# Side-chain changes in a minibinder against a RelE/ParE family toxin

The target was a bacterial RelE/ParE family toxin from a type II toxin-antitoxin system.

Target sequence: MRTHKLKILTSAQRELEEIALVHLGLVGPDSARNITDKSLESLERLKTFPLSGSIPRDRVIREAGYRYVISGKYIGVYRLIGNTVFVYHIVHGATDYPRLLKDLENTPE

Starting minibinder: MKSKKEQKAEVLMSLARKFFVIDDDGKILKPNPNGLQLYDENGNPLTKEEIKAIAERYLKRLEQ

Predicted starting complex, target first:
């Protein structure tokens, strides 16, 4: 079975930290650890099944190859490039993540 | 009984260990060779300066 590399961007790691702290404050430490573990587990499955994520409705980001996986109320937004899954964001499912991705692609270097 | 600060530290350290080797005080020592790998916004490996910046940010959060 072919496996893929998983590369998590610092933007997604930072977002996951914030999600953990929100759950710590609202529910407790077990909730915080559970949501982060579940989110990372859903991303790890992409190493084997990189095309299993949902296809976005936004045409621009869909055509750019972005997909997302769902973990509870949160999504991990990723793209398969070559043999590597790049995880760009981990955000609440209601977040306007297409705007975040378009801003990233248009950011001056 | 653990305080809010101690609970926060445990949560942050548990998450940080997914990416880094950390000591008992929460200091980031090196990337975790068996863990999840982090990359910058352009998909490049982190520089030593970027890892140091992450380590400094993490320690500040542990103090808050």
């Amino acid at each position: 079975m072919r496996t893929h590399k998983l590369k998590i961007l610092t933007s997604a790691q930072r977002e996951l930290e914030e999600i953990a702290l929100v759950h710590l404050g609202l529910v407790g430490p077990d909730s915080a650890r559970n949501i982060t573990d579940k989110s990372l587990e859903s991303l790890e499955r992409l190493k084997t099944f990189p095309l299993s994520g949902s296809i976005p409705r936004d045409r621009v980001i869909r055509e750019a190859g972005y997909r997302y996986v769902i973990s509870g109320k949160y999504i991990g937004v990723y793209r398969l490039i070559g043999n590597t899954v790049f995880v760009y964001h981990i955000v609440h499912g209601a977040t306007d993540y297409p705007r975040l991705l378009k801003d990233l692609e248009n950011t001056p270097e | 009984m653990k305080s809010k600060k101690e609970q926060k530290a445990e949560v942050l350290m548990s998450l940080a260990r997914k990416f880094f080797v950390i000591d008992d005080d929460g200091k980031i020592l090196k990337p975790n060779p068996n863990g999840l790998q982090l990359y910058d916004e352009n998909g490049n490996p982190l520089t030593k300066e970027e890892i140091k910046a992450i380590a400094e940010r993490y320690l500040k959060r542990l103090e808050q």

All structures and effects on binding described here were computed, not measured.

## The first helix and the loop at position 36

The first step, L12→I + K18→M in the binder's first helix, ranked far lower than the starting design. Binder L12 had rested on target L21, while K18 had formed a salt bridge with target D37 and lain against L40. Methionine cannot supply that charge, which offered one explanation, but the variant could not be placed reliably and the two mutations were not separated.

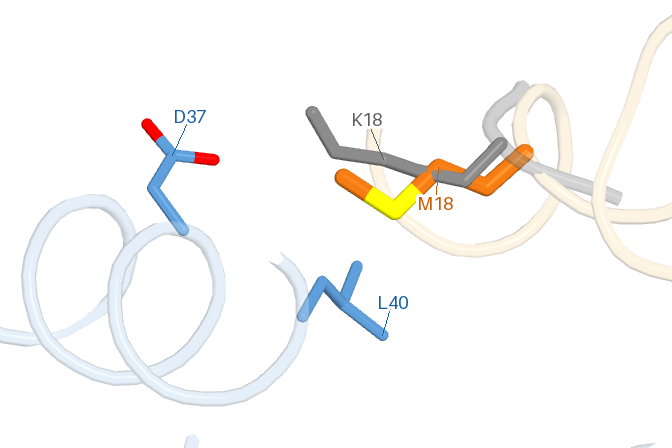
Binder K18→M near target D37 and L40, with the old side chain in gray, the new one in orange and target residues in blue. Each close-up shows one of several predicted models, with close polar atoms joined by dashes; only those that persist from model to model count as bonds in the text.

L36→Y, in the binder's loop, came out ahead in the prediction. Leucine had contacted target I8, L40 and E44; tyrosine kept these partners and also reached L6. The larger ring probably covered more of this mostly nonpolar surface between a target strand and helix. Although binder R61 lost its salt bridge to target E18, the variant became the working design.

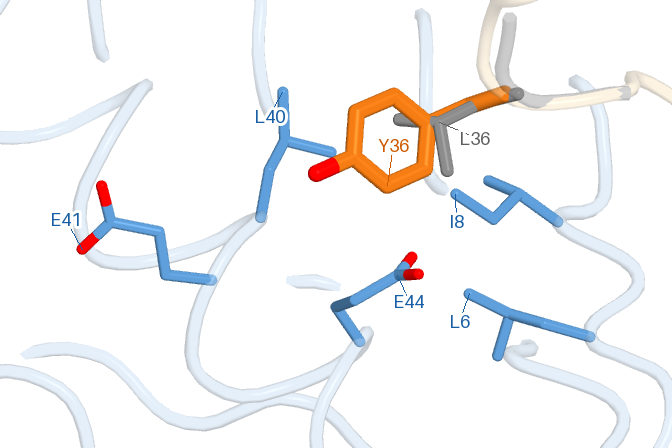
Binder L36→Y with target L6, I8, L40, E41 and E44.

The calculation disfavored K8→V + S14→Y + R57→Y, spread over both binder helices. V8 kept target L24 but lost L21, while Y14 added contact with target T36 and a hydrogen bond to D37. Y57 hydrogen-bonded to target E17, replacing arginine's salt bridge there and its hydrogen bond to Q13. The first helix also lost contact with target P29. The losses apparently outweighed the gains, though no single mutation could be blamed.

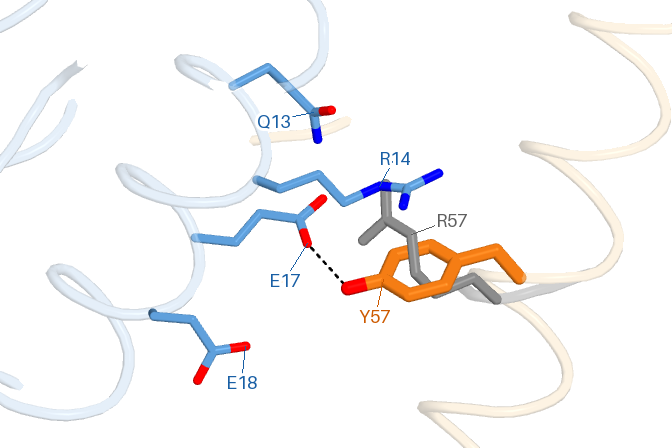
Binder R57→Y with target Q13, R14, E17 and E18.

Back in the loop, Y36→V had a negative predicted effect. Valine still met L6 and I8 on the target strand but no longer reached L40 and E44 on the helix, suggesting that it was too short to span the site. Tyrosine was retained.

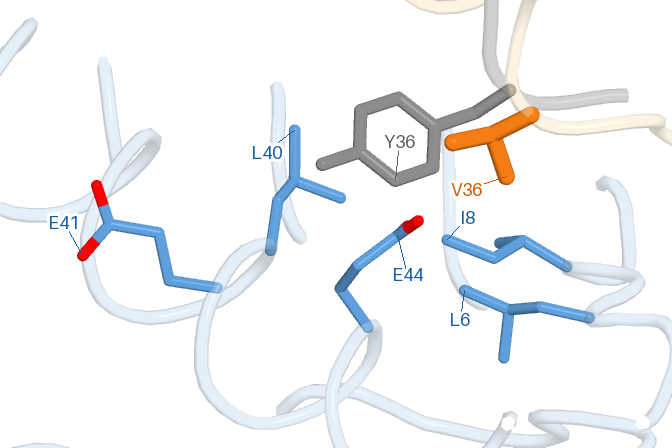
Binder Y36→V with target L6, I8, L40, E41 and E44.

## The helices and the loop along the target strand

L59→Q, in the binder's second helix, left the ranking essentially unchanged. Neither residue made a persistent contact with the target, which probably explained why a polar side chain could replace a nonpolar one. The working design kept leucine.

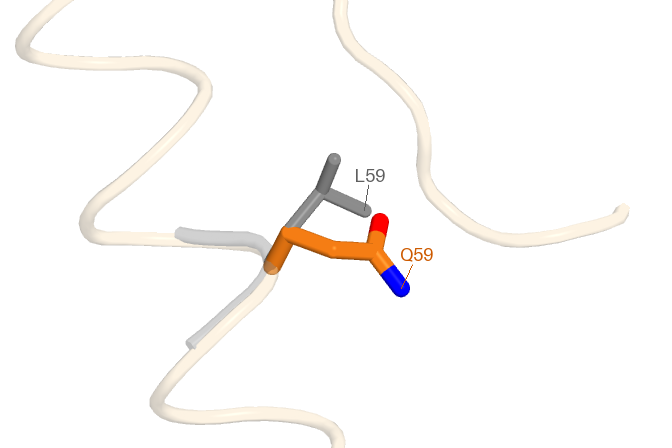
Binder L59→Q, with no target residue close enough to be drawn.

The loop mutation L38→S came out behind. Leucine had lain against target I8 and Q13, whereas serine only grazed I8, T10 and Q13. The small polar side chain presumably left this surface poorly covered, and the return of the salt bridge between binder R61 and target E18 did not compensate.

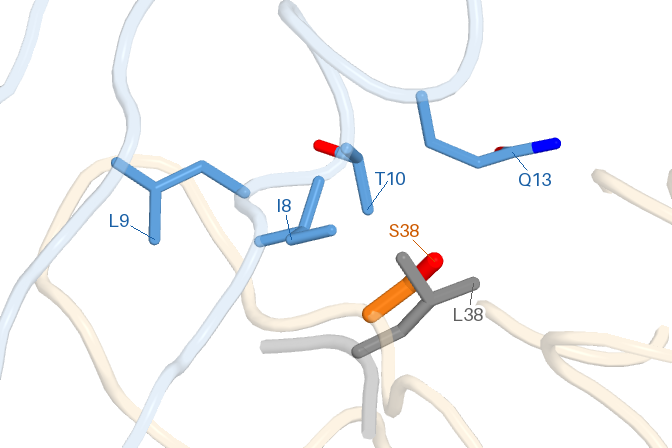
Binder L38→S with target I8, L9, T10 and Q13.

The next step, V11→K + L15→F + E41→F, was strongly disfavored. In the working design's first helix, V11 had sat against target L24, P29 and A32, and L15 against L16, E17 and T36; binder E41, in the loop, had only brushed target L9. A charge in a nonpolar patch or a bulky ring between helices could have disrupted the fit, but the variant gave no dependable pose from which to judge.

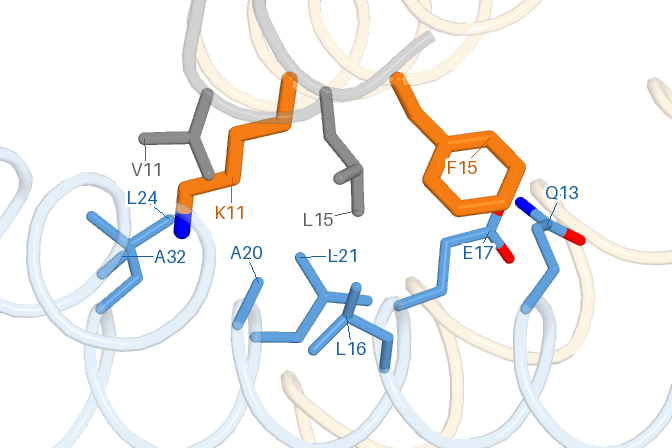
Binder L15→F + V11→K laid onto the earlier design's pose, with target Q13, L16, E17, A20, L21, L24 and A32.

N42→D + Y58→F ranked higher, and both mutations were carried forward. Loop position 42 had no lasting target contact before or after. In the second helix, Y58 had leaned on target E17, which phenylalanine, lacking the hydroxyl, hardly reached. Binder L46 also lost contact with target T10. The contacts did not explain the gain.

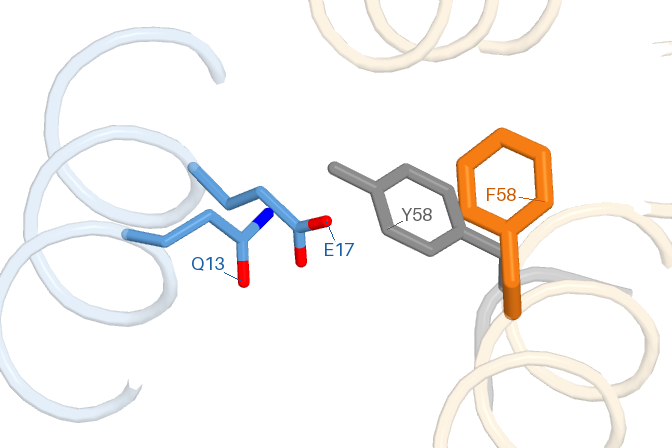
Binder Y58→F with target Q13 and E17.

For E41→A in the binder's loop, the predicted effect was about neutral. Glutamate had by then settled against target S11, while alanine only skimmed L9. The S11 contact therefore seemed to contribute little, and the mutation was not adopted.

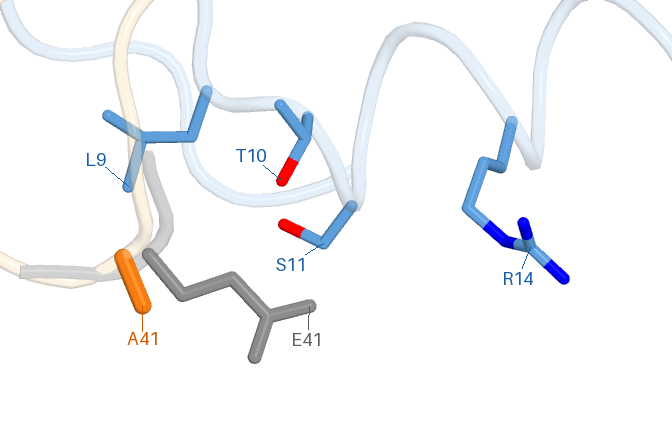
Binder E41→A with target L9, T10, S11 and R14.

The loop pair L38→Y + G43→F came out far behind in the prediction. Y38 hydrogen-bonded to target Q13 but gave up leucine's contacts with I8 and T10. F43 spread over target L9, I81, F86 and Y88, where glycine had made only glancing contact. Touching more of the target was thus no guarantee of improvement. Tyrosine may have fitted poorly, or the loop may have needed glycine's backbone flexibility.

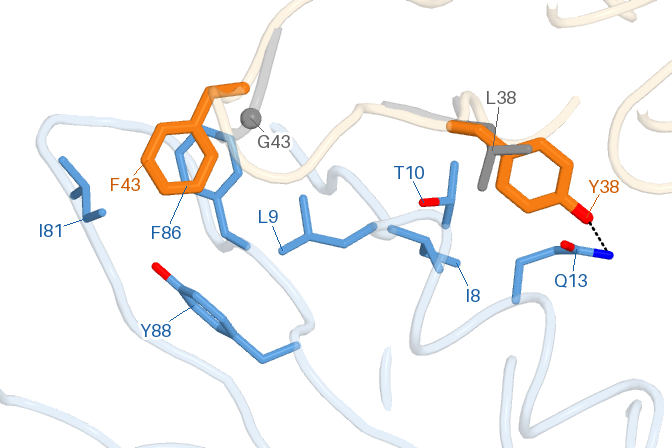
Binder L38→Y + G43→F with target I8, L9, T10, Q13, I81, F86 and Y88.

Y36→N ranked lower than the working design. Asparagine kept target L40 but lost L6, I8 and E44, although a hydrogen bond appeared between the backbone of binder G43 and target K7. Valine had held only the strand side of this site and asparagine held only the helix side, so position 36 appeared to need a large, mostly nonpolar residue bridging both.

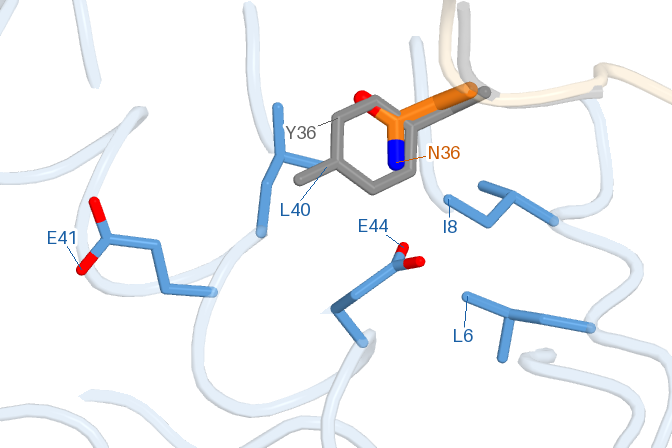
Binder Y36→N with target L6, I8, L40, E41 and E44.

In the first helix, Q7→E + L12→I was disfavored. Position 7 stayed against target P29, while I12 kept target L21 but lost E17. Elsewhere, binder Y36 lost target L6, though binder G43 and F58 gained contacts with target K7 and E17, respectively. Isoleucine branches near the backbone and generally suits helices less well than leucine, but the added charge at position 7 could also have been responsible.

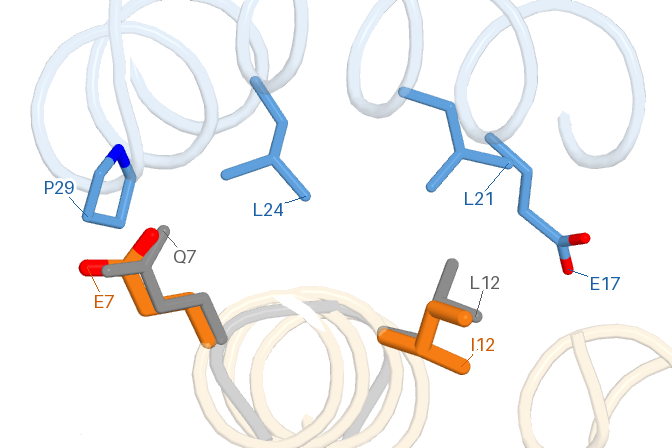
Binder Q7→E + L12→I with target E17, L21, L24 and P29.

F19→Y + Y39→L had a strongly negative predicted effect. Y19, in the first helix, still met target I8 and Q13. In the loop, L39 preserved the backbone hydrogen bonds to target I8 and T10, stayed against K7 and added L9 and F86, while binder Y36 lost target E44. These modest changes did not account for so large a drop. Burying the new hydroxyl at position 19 without a partner was one possible cost.

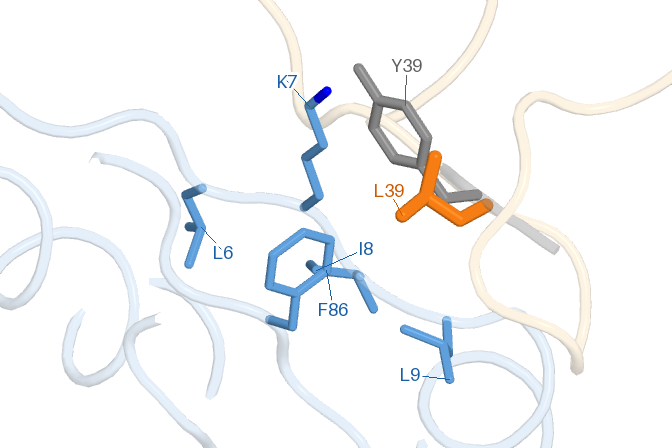
Binder Y39→L with target L6, K7, I8, L9 and F86.

The calculation favored L38→I + D40→A + L59→A, which became the working design. In the loop, I38 kept target T10 and Q13 but lost I8, and position 40 remained at the fringe of target L9 and T10. Position 59 stayed clear of the interface. Elsewhere, binder F19 gained target L16 and L40, and R61 gained L21, while binder V11 lost target L24 and Y36 lost E44. A snugger seat for F19 may have helped, but the benefit could not be assigned to any one mutation.

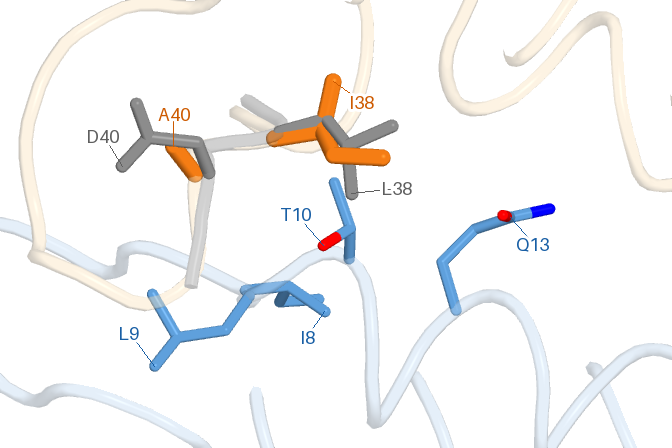
Binder L38→I + D40→A with target I8, L9, T10 and Q13.

## Along the target helix bearing R14, E17 and L21

K8→V + R61→L, one mutation in each binder helix, ranked about level with the working design and was not kept. V8 retained target L24 but lost L21. R61 had formed salt bridges with target E17 and E18 and rested on L21, whereas leucine scarcely reached E17 and L21. Those salt bridges seemed dispensable, perhaps because water competes well for charged groups.

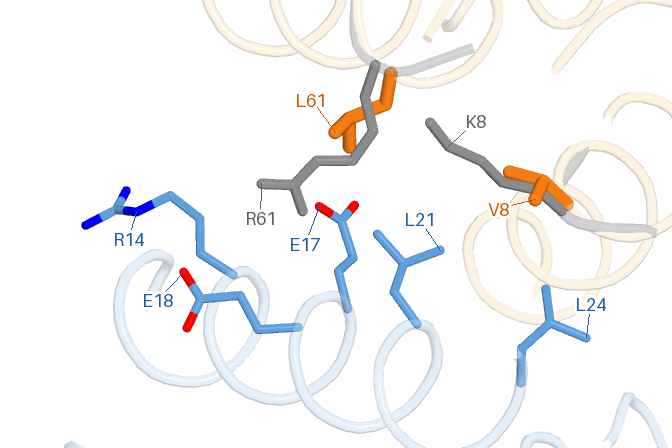
Binder R61→L + K8→V with target R14, E17, E18, L21 and L24.

With L15→V + F20→T, the design ranked far lower. V15 kept target E17 and T36 but fell short of L16, and along the same helix binder Q7, K8 and F19 lost target P29, L24 and L40, respectively. Binder V11 gained target A20 and L24, suggesting that the helix had shifted. F20, on a binder strand, had only brushed target Q13, and threonine made no stable contact, but removing the ring might also have disturbed the binder's own fold.

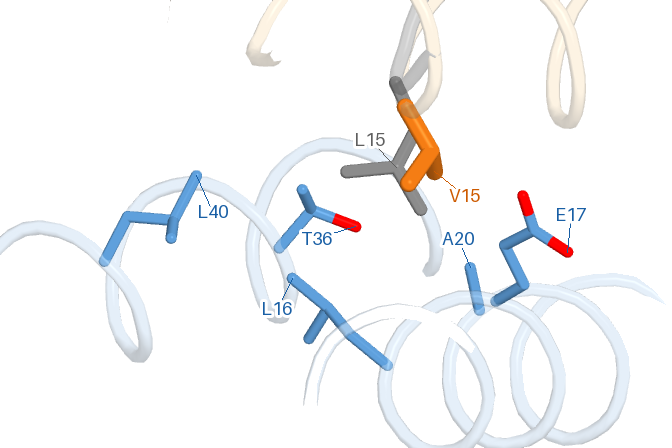
Binder L15→V with target L16, E17, A20, T36 and L40.

R61→I alone made no appreciable difference to the prediction, and arginine stayed. Isoleucine gave up the salt bridges to target E17 and E18 and made only faint contact with E17 and L21. This single mutation supported the inference that the charge at position 61 added little.

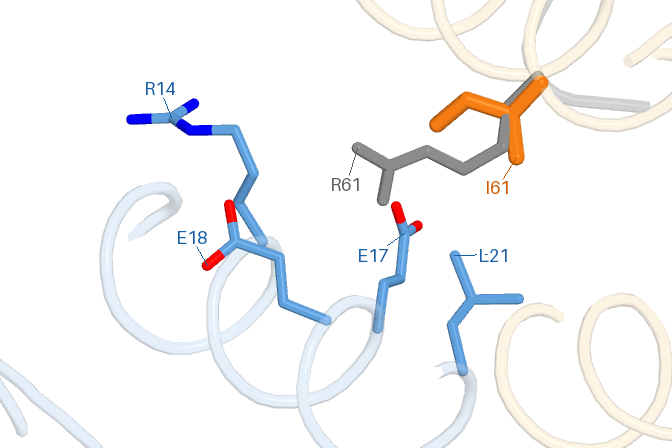
Binder R61→I with target R14, E17, E18 and L21.

F20→L + E41→S + R57→Y came out far behind. Binder E41 had by now both a contact with target S11 and a salt bridge to R14, and serine kept neither. Position 57 moved from target R14 to E17 and hydrogen-bonded to E18. L20 stayed off the target, while neighboring F19 lost target L16 and L40. Since alanine had earlier been tolerated at position 41, the lost salt bridge was an uncertain explanation. Replacing F20 and introducing Y57 had each featured in another disfavored step, but neither was tested alone.

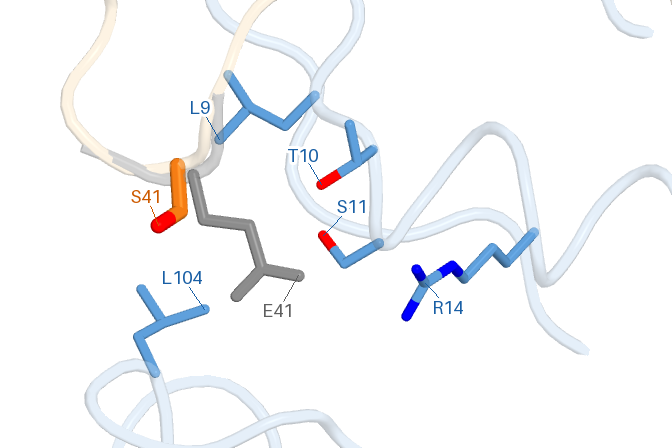
Binder E41→S with target L9, T10, S11, R14 and L104.

## The interface as a whole

The best design carried L36→Y + L38→I + D40→A + N42→D + Y58→F + L59→A. It ranked far higher than the starting design, and its interface was predicted with confidence.

Final minibinder: MKSKKEQKAEVLMSLARKFFVIDDDGKILKPNPNGYQIYAEDGNPLTKEEIKAIAERFAKRLEQ

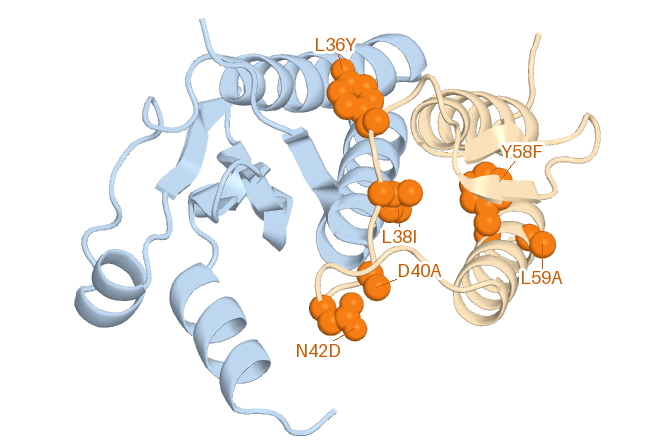
The final complex, with the target in pale blue, the binder in pale orange and side chains that differ from the start as orange spheres.

The predictions favored a binder that laid a nonpolar helical face against the target's helices and paired a loop with its strand. On the helix, this meant binder V11 against target P29 and A32, L12 against L21, L15 reaching L16, and F19 among I8, Q13, L16 and L40, with the positive K18 beside target D37. Support for these choices came from combined mutations, so their individual weights remained uncertain.

In the loop, binder Q37 and Y39 supplied backbone hydrogen bonds to target I8, and Y39 also to T10. The clearest side-chain preferences were for a large residue at position 36, best met by tyrosine, spanning target I8 and L40, and a medium aliphatic one at position 38 against target T10 and Q13.

The calculation disfavored small residues at 36 or 38, as well as combinations that resized L15, put a charge at 11, removed the charge at 18, or replaced L12, F19, F20, Y39, G43 or R57. Binder positions 59 and 61 were tolerant, and extra contacts or salt bridges did not by themselves improve predicted binding.